# A nanobody against a bacterial DUF1064 protein

The nanobody covers a surface of a bacterial DUF1064 domain-containing protein where leucine-bearing helices meet nonpolar strands and an acidic loop. Every structure here is computed, and each mutation's effect is deduced from a prediction of the interface, with nothing measured.

Target sequence: MSNNHSFTITISNNKTEKAGISYLQSQDERFIYPDIKMRKKLLELLGLPSRYSKTFDLIFVDPVNKEDNEVIIDDETTFNLIELKTTQKELHNNPSGFFFGATENEFNLAEMLGDRYKFCFVCLHSNCPSYQLLTLEELRRIIKTKRIQYQINL

Starting nanobody: EVQLVESGGGLVQPGGSLTLSCAASGFTITNAMMAWYRQAPGKKRELVAGIFGETIINYMDSVKGRFTISRDNAKNSVYLQMNSLRAEDTAVYYCARIILRVTTSEPDIHWGQGTLVTVSS

Here is the predicted structure of the unmutated complex.
Amino acid sequence: MSNNHSFTITISNNKTEKAGISYLQSQDERFIYPDIKMRKKLLELLGLPSRYSKTFDLIFVDPVNKEDNEVIIDDETTFNLIELKTTQKELHNNPSGFFFGATENEFNLAEMLGDRYKFCFVCLHSNCPSYQLLTLEELRRIIKTKRIQYQINL
Amino acid sequence: EVQLVESGGGLVQPGGSLTLSCAASGFTITNAMMAWYRQAPGKKRELVAGIFGETIINYMDSVKGRFTISRDNAKNSVYLQMNSLRAEDTAVYYCARIILRVTTSEPDIHWGQGTLVTVSS
């Protein structure tokens, strides 16, 4: 009777996403939350359509260099686009057992960007908080099942 | 001091080809965000092609399939191969080094002097 909880993961709200971002930033200062203008600017520079502006949540900047208290991305830094997936499930071997929804745009962006796009799986359960970063290639090697779902509005 | 020196512009007939070069000094291009912009008379400067890291390359739609951006890390140089040139490609082409500031809306762009490309019969 608990099998219907799969839709609960797909309904995860802004509160859980914000908690995931806060957790990541508490673990590593290299996780940066870009505002919507910065997201669009990043996509423009990467030559990617604006429809991808909501297919990543964070950037990972390495190393973190600052000028005038602003994080900069220059020739001495790298950055990755990060798509956040969160769960409240108790996962002691994250990402094993993680169930999540993804969009075609997220997979397309991951294909185009390769190692510069990563999925970040955050377990928010208080007994075992953790995160794991996976490229699309790494993710594909551990996918157990995948179902395609259409959402249609008339 | 950061310097970007473009070369390779000139007069070419429609359907012709040119290779633009950008020699960089004062920084290493390997991980840099490098781009070619162009500015036609009376128009705003626009991004033509960008190269970011080893694998990320973008092009504006109107030049896809005709232009190729590349770099040579050993020569610290960026190139723009332009094929099947059209009259609307006539512009001053600028090499650029882009630095992002994550919390502001304006990137820092270091510009070259520009090289003129004229596509005319």
């Amino acid at each position: 009777m608990s099998n219907n909880h799969s839709f609960t993961i797909t309904i995860s709200n802004n509160k859980t996403e914000k908690a995931g971002i806060s957790y990541l930033q508490s673990q590593d200062e290299r996780f940066i939350y870009p505002d919507i203008k910065m997201r669009k600017k990043l996509l423009e520079l990467l030559g990617l359509p604006s429809r991808y502006s909501k297919t990543f949540d964070l950037i990972f900047v390495d190393p973190v260099n600052k000028e005038d208290n602003e994080v900069i991305i220059d020739d001495e830094t790298t950055f990755n686009l990060i798509e956040l997936k969160t769960t409240q499930k108790e996962l002691h071997n994250n990402p094993s057992g993680f169930f999540f929804g993804a969009t075609e745009n997220e997979f397309n962006l991951a294909e185009m960007l390769g190692d510069r796009y990563k999925f970040c799986f955050v377990c928010l359960h208080s007994n075992c908080p953790s995160y794991q970063l996976l490229t699309l290639e790494e993710l594909r090697r551990i996918i157990k099942t995948k179902r395609i779902q259409y959402q249609i509005n008339l | 001091e950061v310097q970007l020196v473009e070369s390779g512009g000139g007069l070419v007939q429609p359907g012709g080809s040119l290779t633009l070069s950008c020699a960089a000094s004062g920084f290493t291009i390997t991980n840099a965000m490098m781009a070619w912009y162009r500015q036609a008379p009376g128009k705003k400067r626009e991004l033509v092609a960008g190269i970011f890291g080893e694998t990320i390359i973008n092009y504006m739609d109107s030049v896809k399939g005709r232009f190729t951006i590349s770099r040579d890390n050993a020569k610290n140089s960026v190139y723009l191969q332009m094929n099947s040139l059209r009259a609307e490609d006539t512009a001053v082409y600028y090499c650029a080094r882009i630095i992002l500031r994550v919390t502001t809306s304006e990137p820092d762009i270091h510009w070259g002097q520009g090289t003129l490309v004229t596509v005319s019969s």

Numbering runs sequentially along each chain and follows no antibody scheme. All mutations are in the binder, whose recognition loops are CDR1, CDR2 and CDR3. Each variant is built from and compared with the incumbent, the best design so far.

## The target's helices and strands

Met33Asn changes a CDR1 methionine that rests on target Ile73. Is the variant's predicted binding stronger or weaker?

Result: Much weaker, and the starting design stays. No reliable pose emerges, but a short polar amide probably substitutes poorly for methionine against a nonpolar surface.

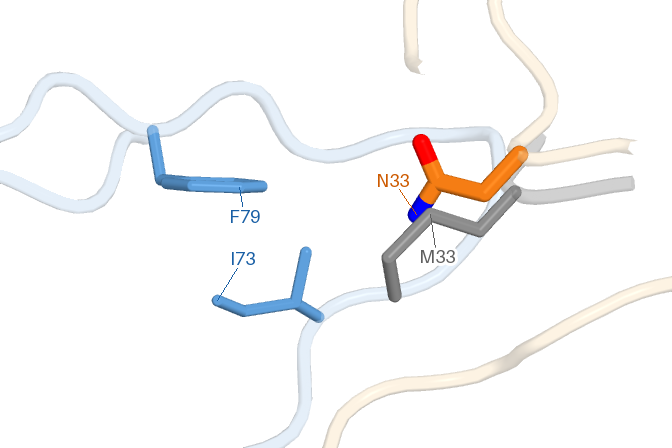
Met33Asn near target Ile73 and Phe79, with the old side chain gray, the new one orange and target residues blue. The close-ups each come from a single predicted structure, whose polar contacts are dashed; the description keeps to bonds found in a majority of the models.

Phe52Arg replaces a CDR2 ring lying against target Leu46. Is it predicted to be deleterious to binding?

Result: Yes, severely, and it is discarded. The binder cannot be placed with confidence, perhaps because a charged group is costly to bury against leucine.

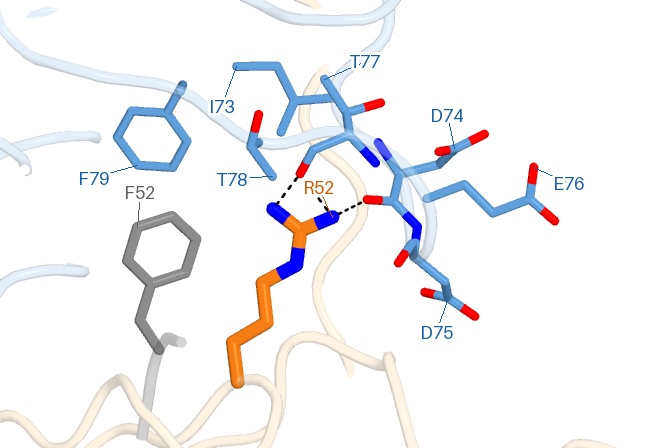
Phe52Arg with the target stretch from Ile73 to Phe79.

Thr55Ile alters a CDR2 residue that only grazes target Leu113. Does it improve modelled binding, or is it a liability?

Result: Neither; it is neutral and is not kept. Isoleucine still just brushes Leu113, suggesting a peripheral position. Elsewhere, binder Val102 gains contact with target Ile59.

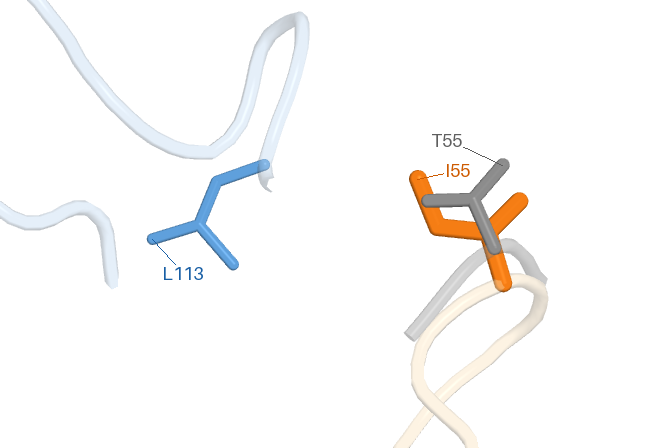
Thr55Ile beside target Leu113.

Val102Glu puts a charge in CDR3, where valine touches target Val71 and Ile73 and pairs its backbone with that of Val71. Should binding be expected to strengthen or weaken?

Result: Neither; the prediction is about equal, and the incumbent stands. Glutamate loses Ile73 but keeps both Val71 interactions and adds a hydrogen bond to that residue's backbone. Binder Leu100 shifts from target Met38 to Leu42. The preserved backbone pairing may explain the tolerance.

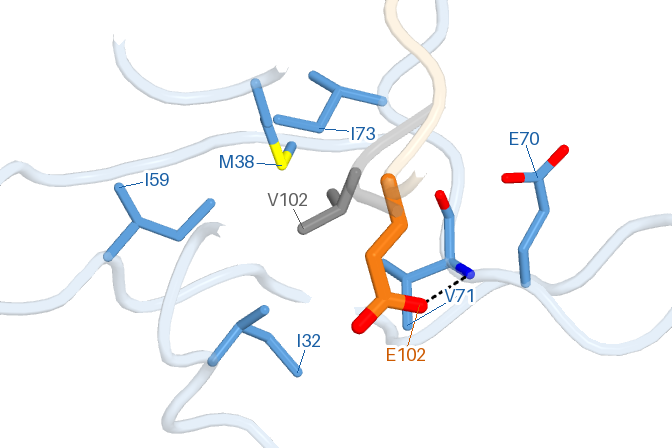
Val102Glu among target Ile32, Ile59, Val71 and Ile73.

## CDR1 and the target's Asp75 loop

Phe27Ala removes a CDR1 ring that leans on target Asp75. Is this deleterious to computed binding?

Result: Yes, highly, and it is dropped. The pose is uncertain; a methyl group presumably cannot fill the ring's space or support the loop as well.

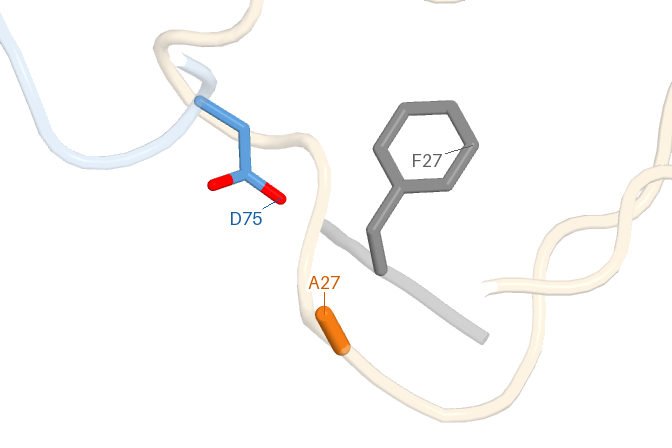
Phe27Ala beside target Asp75.

Phe27Asn+Asn31Tyr replaces the same ring along with an asparagine that skims target Asp74, Asp75 and Thr77. Is the pair a predicted improvement or a liability?

Result: A major liability, with no dependable pose, and neither mutation is kept. Loss of the ring could suffice, as Phe27Ala suggests, but the tyrosine's share is unknown.

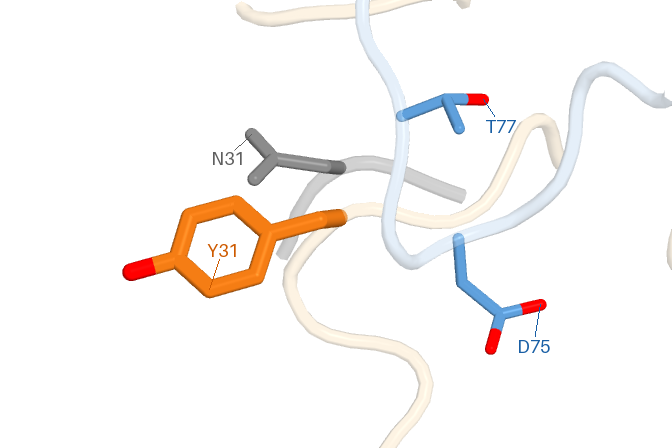
Asn31Tyr near target Asp75 and Thr77, with the variant overlaid on the earlier design's pose.

Ala32Val+Ser105Gly changes an alanine touching target Asp75 and a CDR3 serine whose backbone hydrogen-bonds to target Lys41. Is modelled binding stronger or weaker?

Result: Far weaker, so the incumbent remains. Valine might crowd Asp75, or glycine might loosen CDR3. The pose is unresolved, and the two effects cannot be separated.

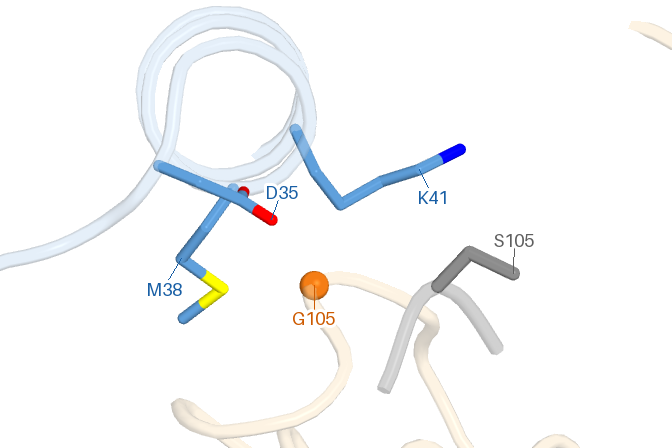
Ser105Gly with target Asp35, Met38 and Lys41.

Phe27Tyr+Thr55Ile adds a hydroxyl to the ring on target Asp75 and replaces the threonine grazing target Leu113. Is the combination expected to be deleterious?

Result: Yes, strongly; it yields no trustworthy pose and is discarded. Because Thr55Ile alone is neutral, suspicion falls on the tyrosine.

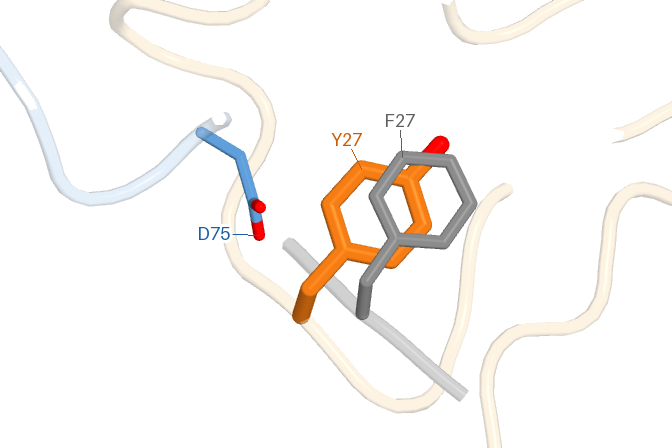
Phe27Tyr next to target Asp75.

## CDR2 around target Leu46 and Arg116

Phe52Tyr+Gly53Gln modifies the ring on target Leu46 and gives a side chain to a glycine that scarcely reaches target Arg116. Does it improve predicted binding, or is it a liability?

Result: It improves predicted binding and becomes the incumbent. Tyr52 lies against target Leu45 and Leu46 and hydrogen-bonds to the Leu45 backbone. Gln53 meets target Phe79 and bonds to the backbone of Thr77. Adding polar links while keeping nonpolar contact probably helps, though neither mutation can be credited alone.

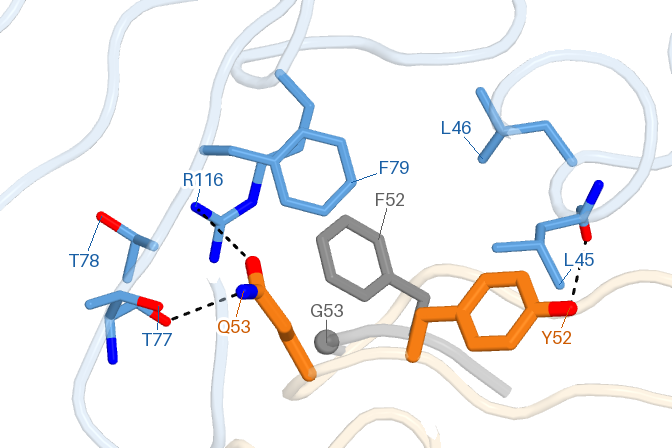
Phe52Tyr+Gly53Gln among target Leu45, Leu46, Thr77, Phe79 and Arg116.

Ile56Arg replaces an isoleucine nestled against target Leu46 and Arg116. Does computed binding come out stronger or weaker?

Result: Weaker, so isoleucine stays. Arginine touches target Leu46 and Leu113 and bonds to the backbones of Met112 and Leu113, but binder Tyr52 and Gln53 lose their hydrogen bonds to the target backbone. The long side chain may gain its contacts by displacing its neighbours.

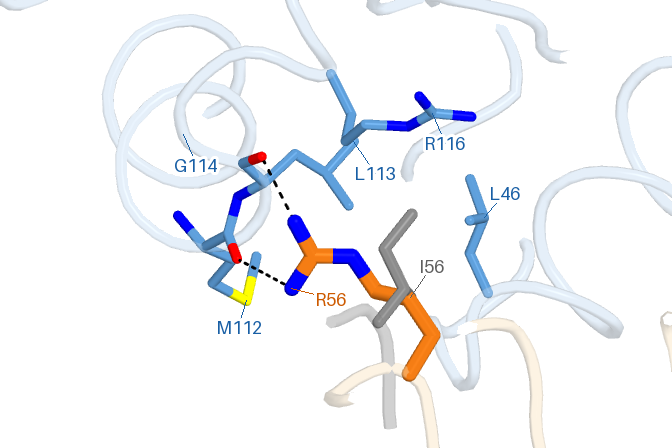
Ile56Arg with target Leu46, Met112, Leu113 and Arg116.

## The target's acidic residues and helix backbone

Met33Asn+Arg101Gly changes a methionine now resting on target Phe79 and an arginine that forms a salt bridge with target Glu67 while touching Glu70 and Ile72. Is it deleterious to modelled binding?

Result: Yes, very, and the pair is rejected. No pose is convincing. Met33Asn is already damaging alone in the starting design, so the cost of losing the salt bridge remains unclear.

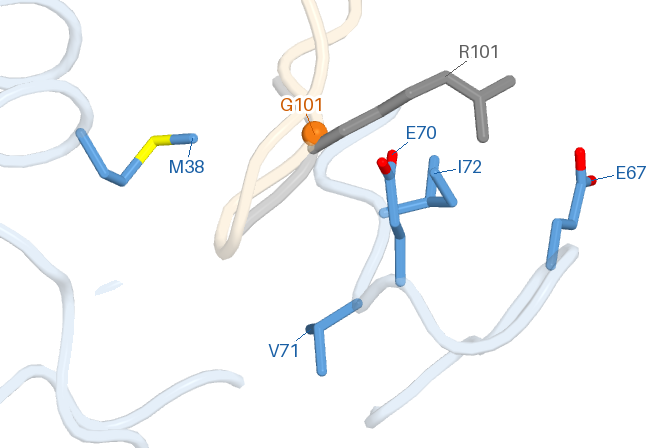
Arg101Gly near target Glu67, Glu70 and Ile72.

Ala32Lys puts a positive charge where alanine meets target Asp75. Is it an improvement or a liability for predicted binding?

Result: A serious liability, and alanine is retained. The binder's placement becomes doubtful. Although lysine can pair with aspartate, this position may lack room for it.

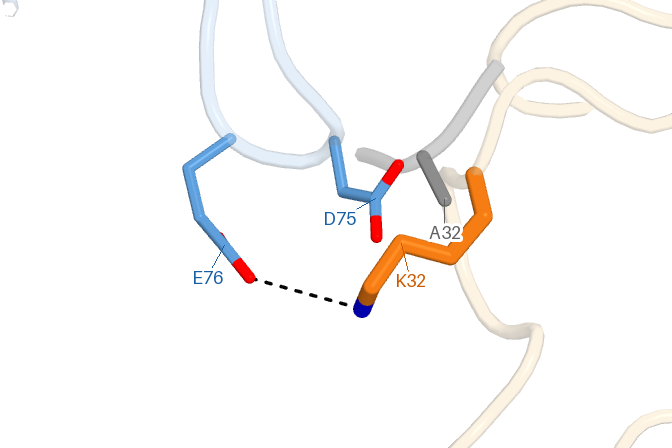
Ala32Lys beside target Asp75 and Glu76.

Ala32Arg+Gln53Asn replaces that alanine on Asp75 and shortens the glutamine that reaches target Phe79 and the Thr77 backbone. Is expected binding stronger or weaker?

Result: Much weaker, without a credible pose, and the incumbent holds. Crowding at position 32 would fit the valine and lysine variants too, although the shorter amide may contribute.

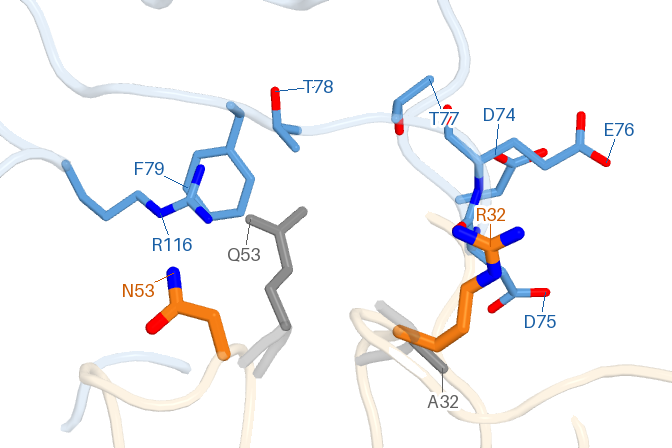
Ala32Arg+Gln53Asn near target Asp75, Thr77 and Phe79, with the variant overlaid on the earlier design's pose.

Asn58Ser shortens a CDR2 residue that touches target Leu46 and hydrogen-bonds to the backbones of Leu45 and Gly47. Is it predicted to be deleterious?

Result: No; it is advantageous in the prediction and joins the incumbent. Serine keeps the Leu45 bond and Leu46 contact but gives up Gly47, and binder Ile98 loses its contact with Leu45. These contacts do not explain the gain; perhaps the smaller residue fits with less strain.

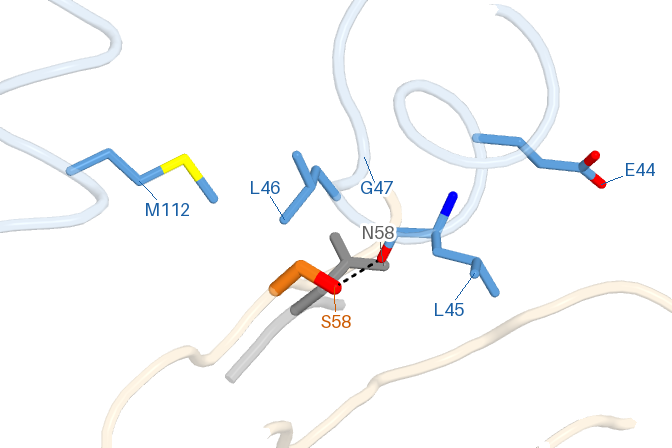
Asn58Ser with target Leu45, Leu46 and Gly47.

## CDR1 and CDR3

Asn31His+Ser105Gln changes an asparagine now bonded to the backbone of target Thr77 and a serine now against target Lys37. Does it improve computed binding, or is it a liability?

Result: It is a liability and is set aside. His31 only brushes target Asp74, Asp75 and Thr77, while Gln105 touches and hydrogen-bonds to target Glu70. The new bond may not repay the lost one, but neither mutation is isolated.

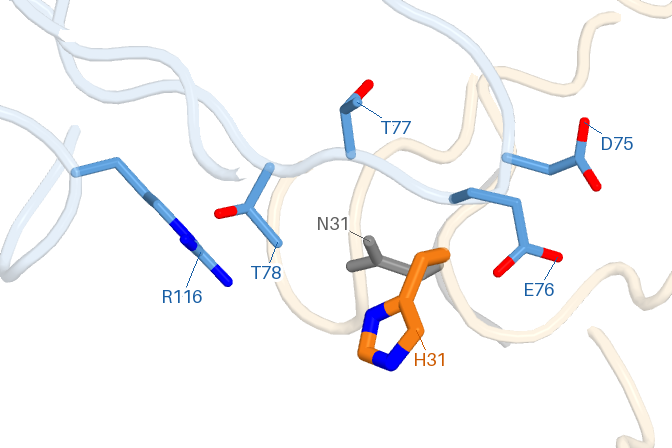
Asn31His near target Asp75, Glu76 and Thr77.

Phe27Tyr, by itself, adds a hydroxyl to the ring against target Asp75. Is predicted binding stronger or weaker?

Result: Far weaker, so phenylalanine stays. Tyrosine hydrogen-bonds to Asp75, but binder Tyr52 and Leu47 lose their hold on target Leu45, with Tyr52 bonding to the target's Thr77 backbone instead. Accommodating the hydroxyl seems to shift the wider interface, so an extra hydrogen bond need not be a gain.

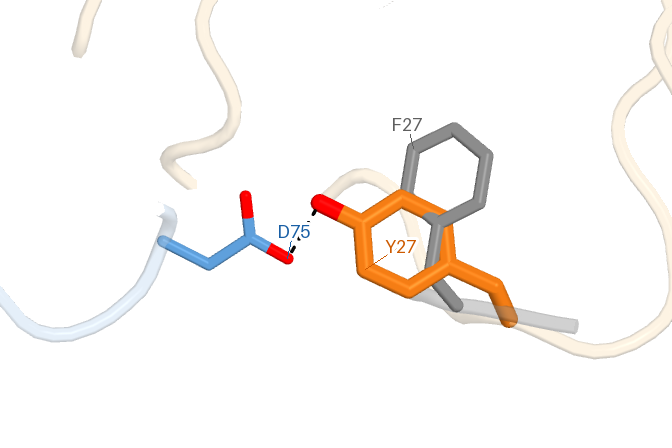
Phe27Tyr at target Asp75, with the old binder overlaid on the new pose.

Phe27Tyr+Val102Trp combines that change at Asp75 with enlargement of a valine now surrounded by target Ile32, Ile59, Val71 and Ile73. Is this deleterious to modelled binding?

Result: Yes, markedly, and both are dropped. The pose is unreliable. Phe27Tyr alone could account for the decline, leaving tryptophan's effect unknown.

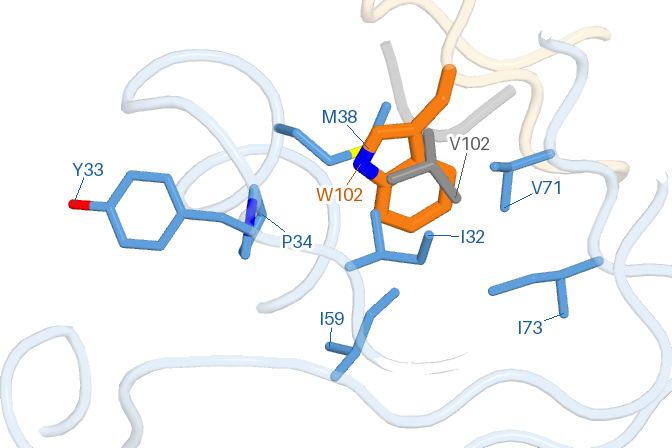
Val102Trp among target Ile32, Ile59, Val71 and Ile73.

Met33Asn+Thr104Ser alters the methionine on target Phe79 and a threonine on target Glu70. Is it expected to improve binding or to be a liability?

Result: A large predicted liability, leaving the incumbent unchanged. Asn33 hardly reaches target Ile73, and the Ser104 backbone bonds to target Asp35. Binder Glu106 gains a salt bridge with target Lys41, while binder Asp108 approaches the like-charged target Glu67. Lost methionine packing is a plausible cause, consistent with every Met33Asn variant, though serine's role is not isolated.

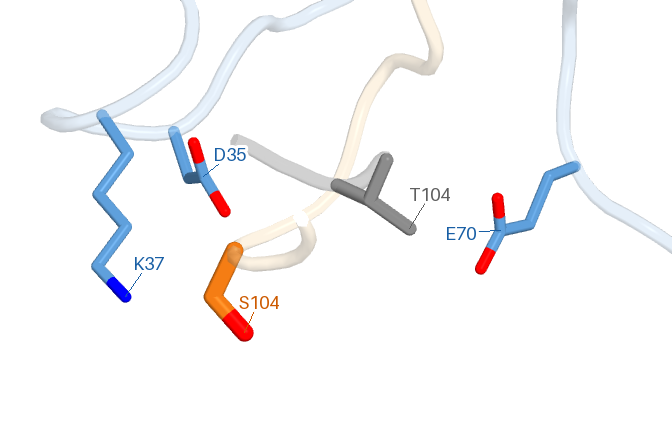
Thr104Ser with target Asp35, Lys37 and Glu70.

## The whole interface

The best design carries Phe52Tyr+Gly53Gln+Asn58Ser and is predicted to bind far better than the start.

Final nanobody: EVQLVESGGGLVQPGGSLTLSCAASGFTITNAMMAWYRQAPGKKRELVAGIYQETIISYMDSVKGRFTISRDNAKNSVYLQMNSLRAEDTAVYYCARIILRVTTSEPDIHWGQGTLVTVSS

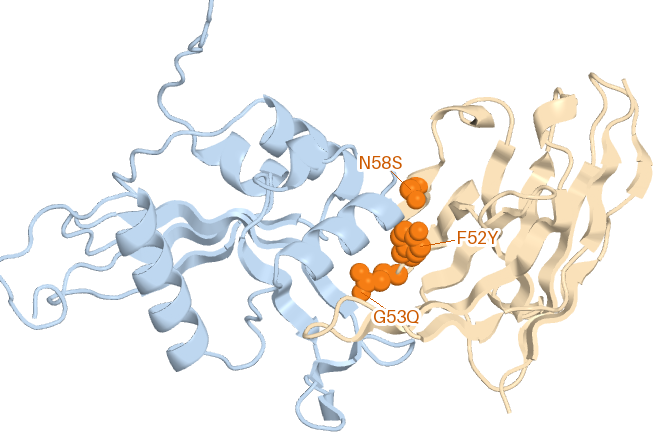
The final complex, with the target pale blue, the binder pale orange and the Phe52Tyr, Gly53Gln and Asn58Ser side chains as orange spheres.

In CDR1, the predictions favor phenylalanine at 27 and a small alanine at 32 against target Asp75, with nonpolar methionine at 33 on target Phe79. In CDR2, they favor side chains that combine packing with hydrogen bonds to the target backbone: Tyr52 and a compact Ser58 at target Leu45 and Leu46, and Gln53, whose bond in the final design goes to Phe79. Isoleucine is preferred to arginine at 56.

In the modelled CDR3, Leu100 and Val102 pair their backbones with target Ile73 and Val71 and cover nonpolar side chains, while Arg97 and Arg101 form salt bridges with target Asp75 and Glu67. Of these, only position 102 is tested alone, and it tolerates glutamate.

The predictions argue against removing or hydroxylating the ring at 27, enlarging 32, putting a short polar residue at 33, or placing arginine at 52 or 56. They favor new hydrogen bonds that leave the existing packing in place.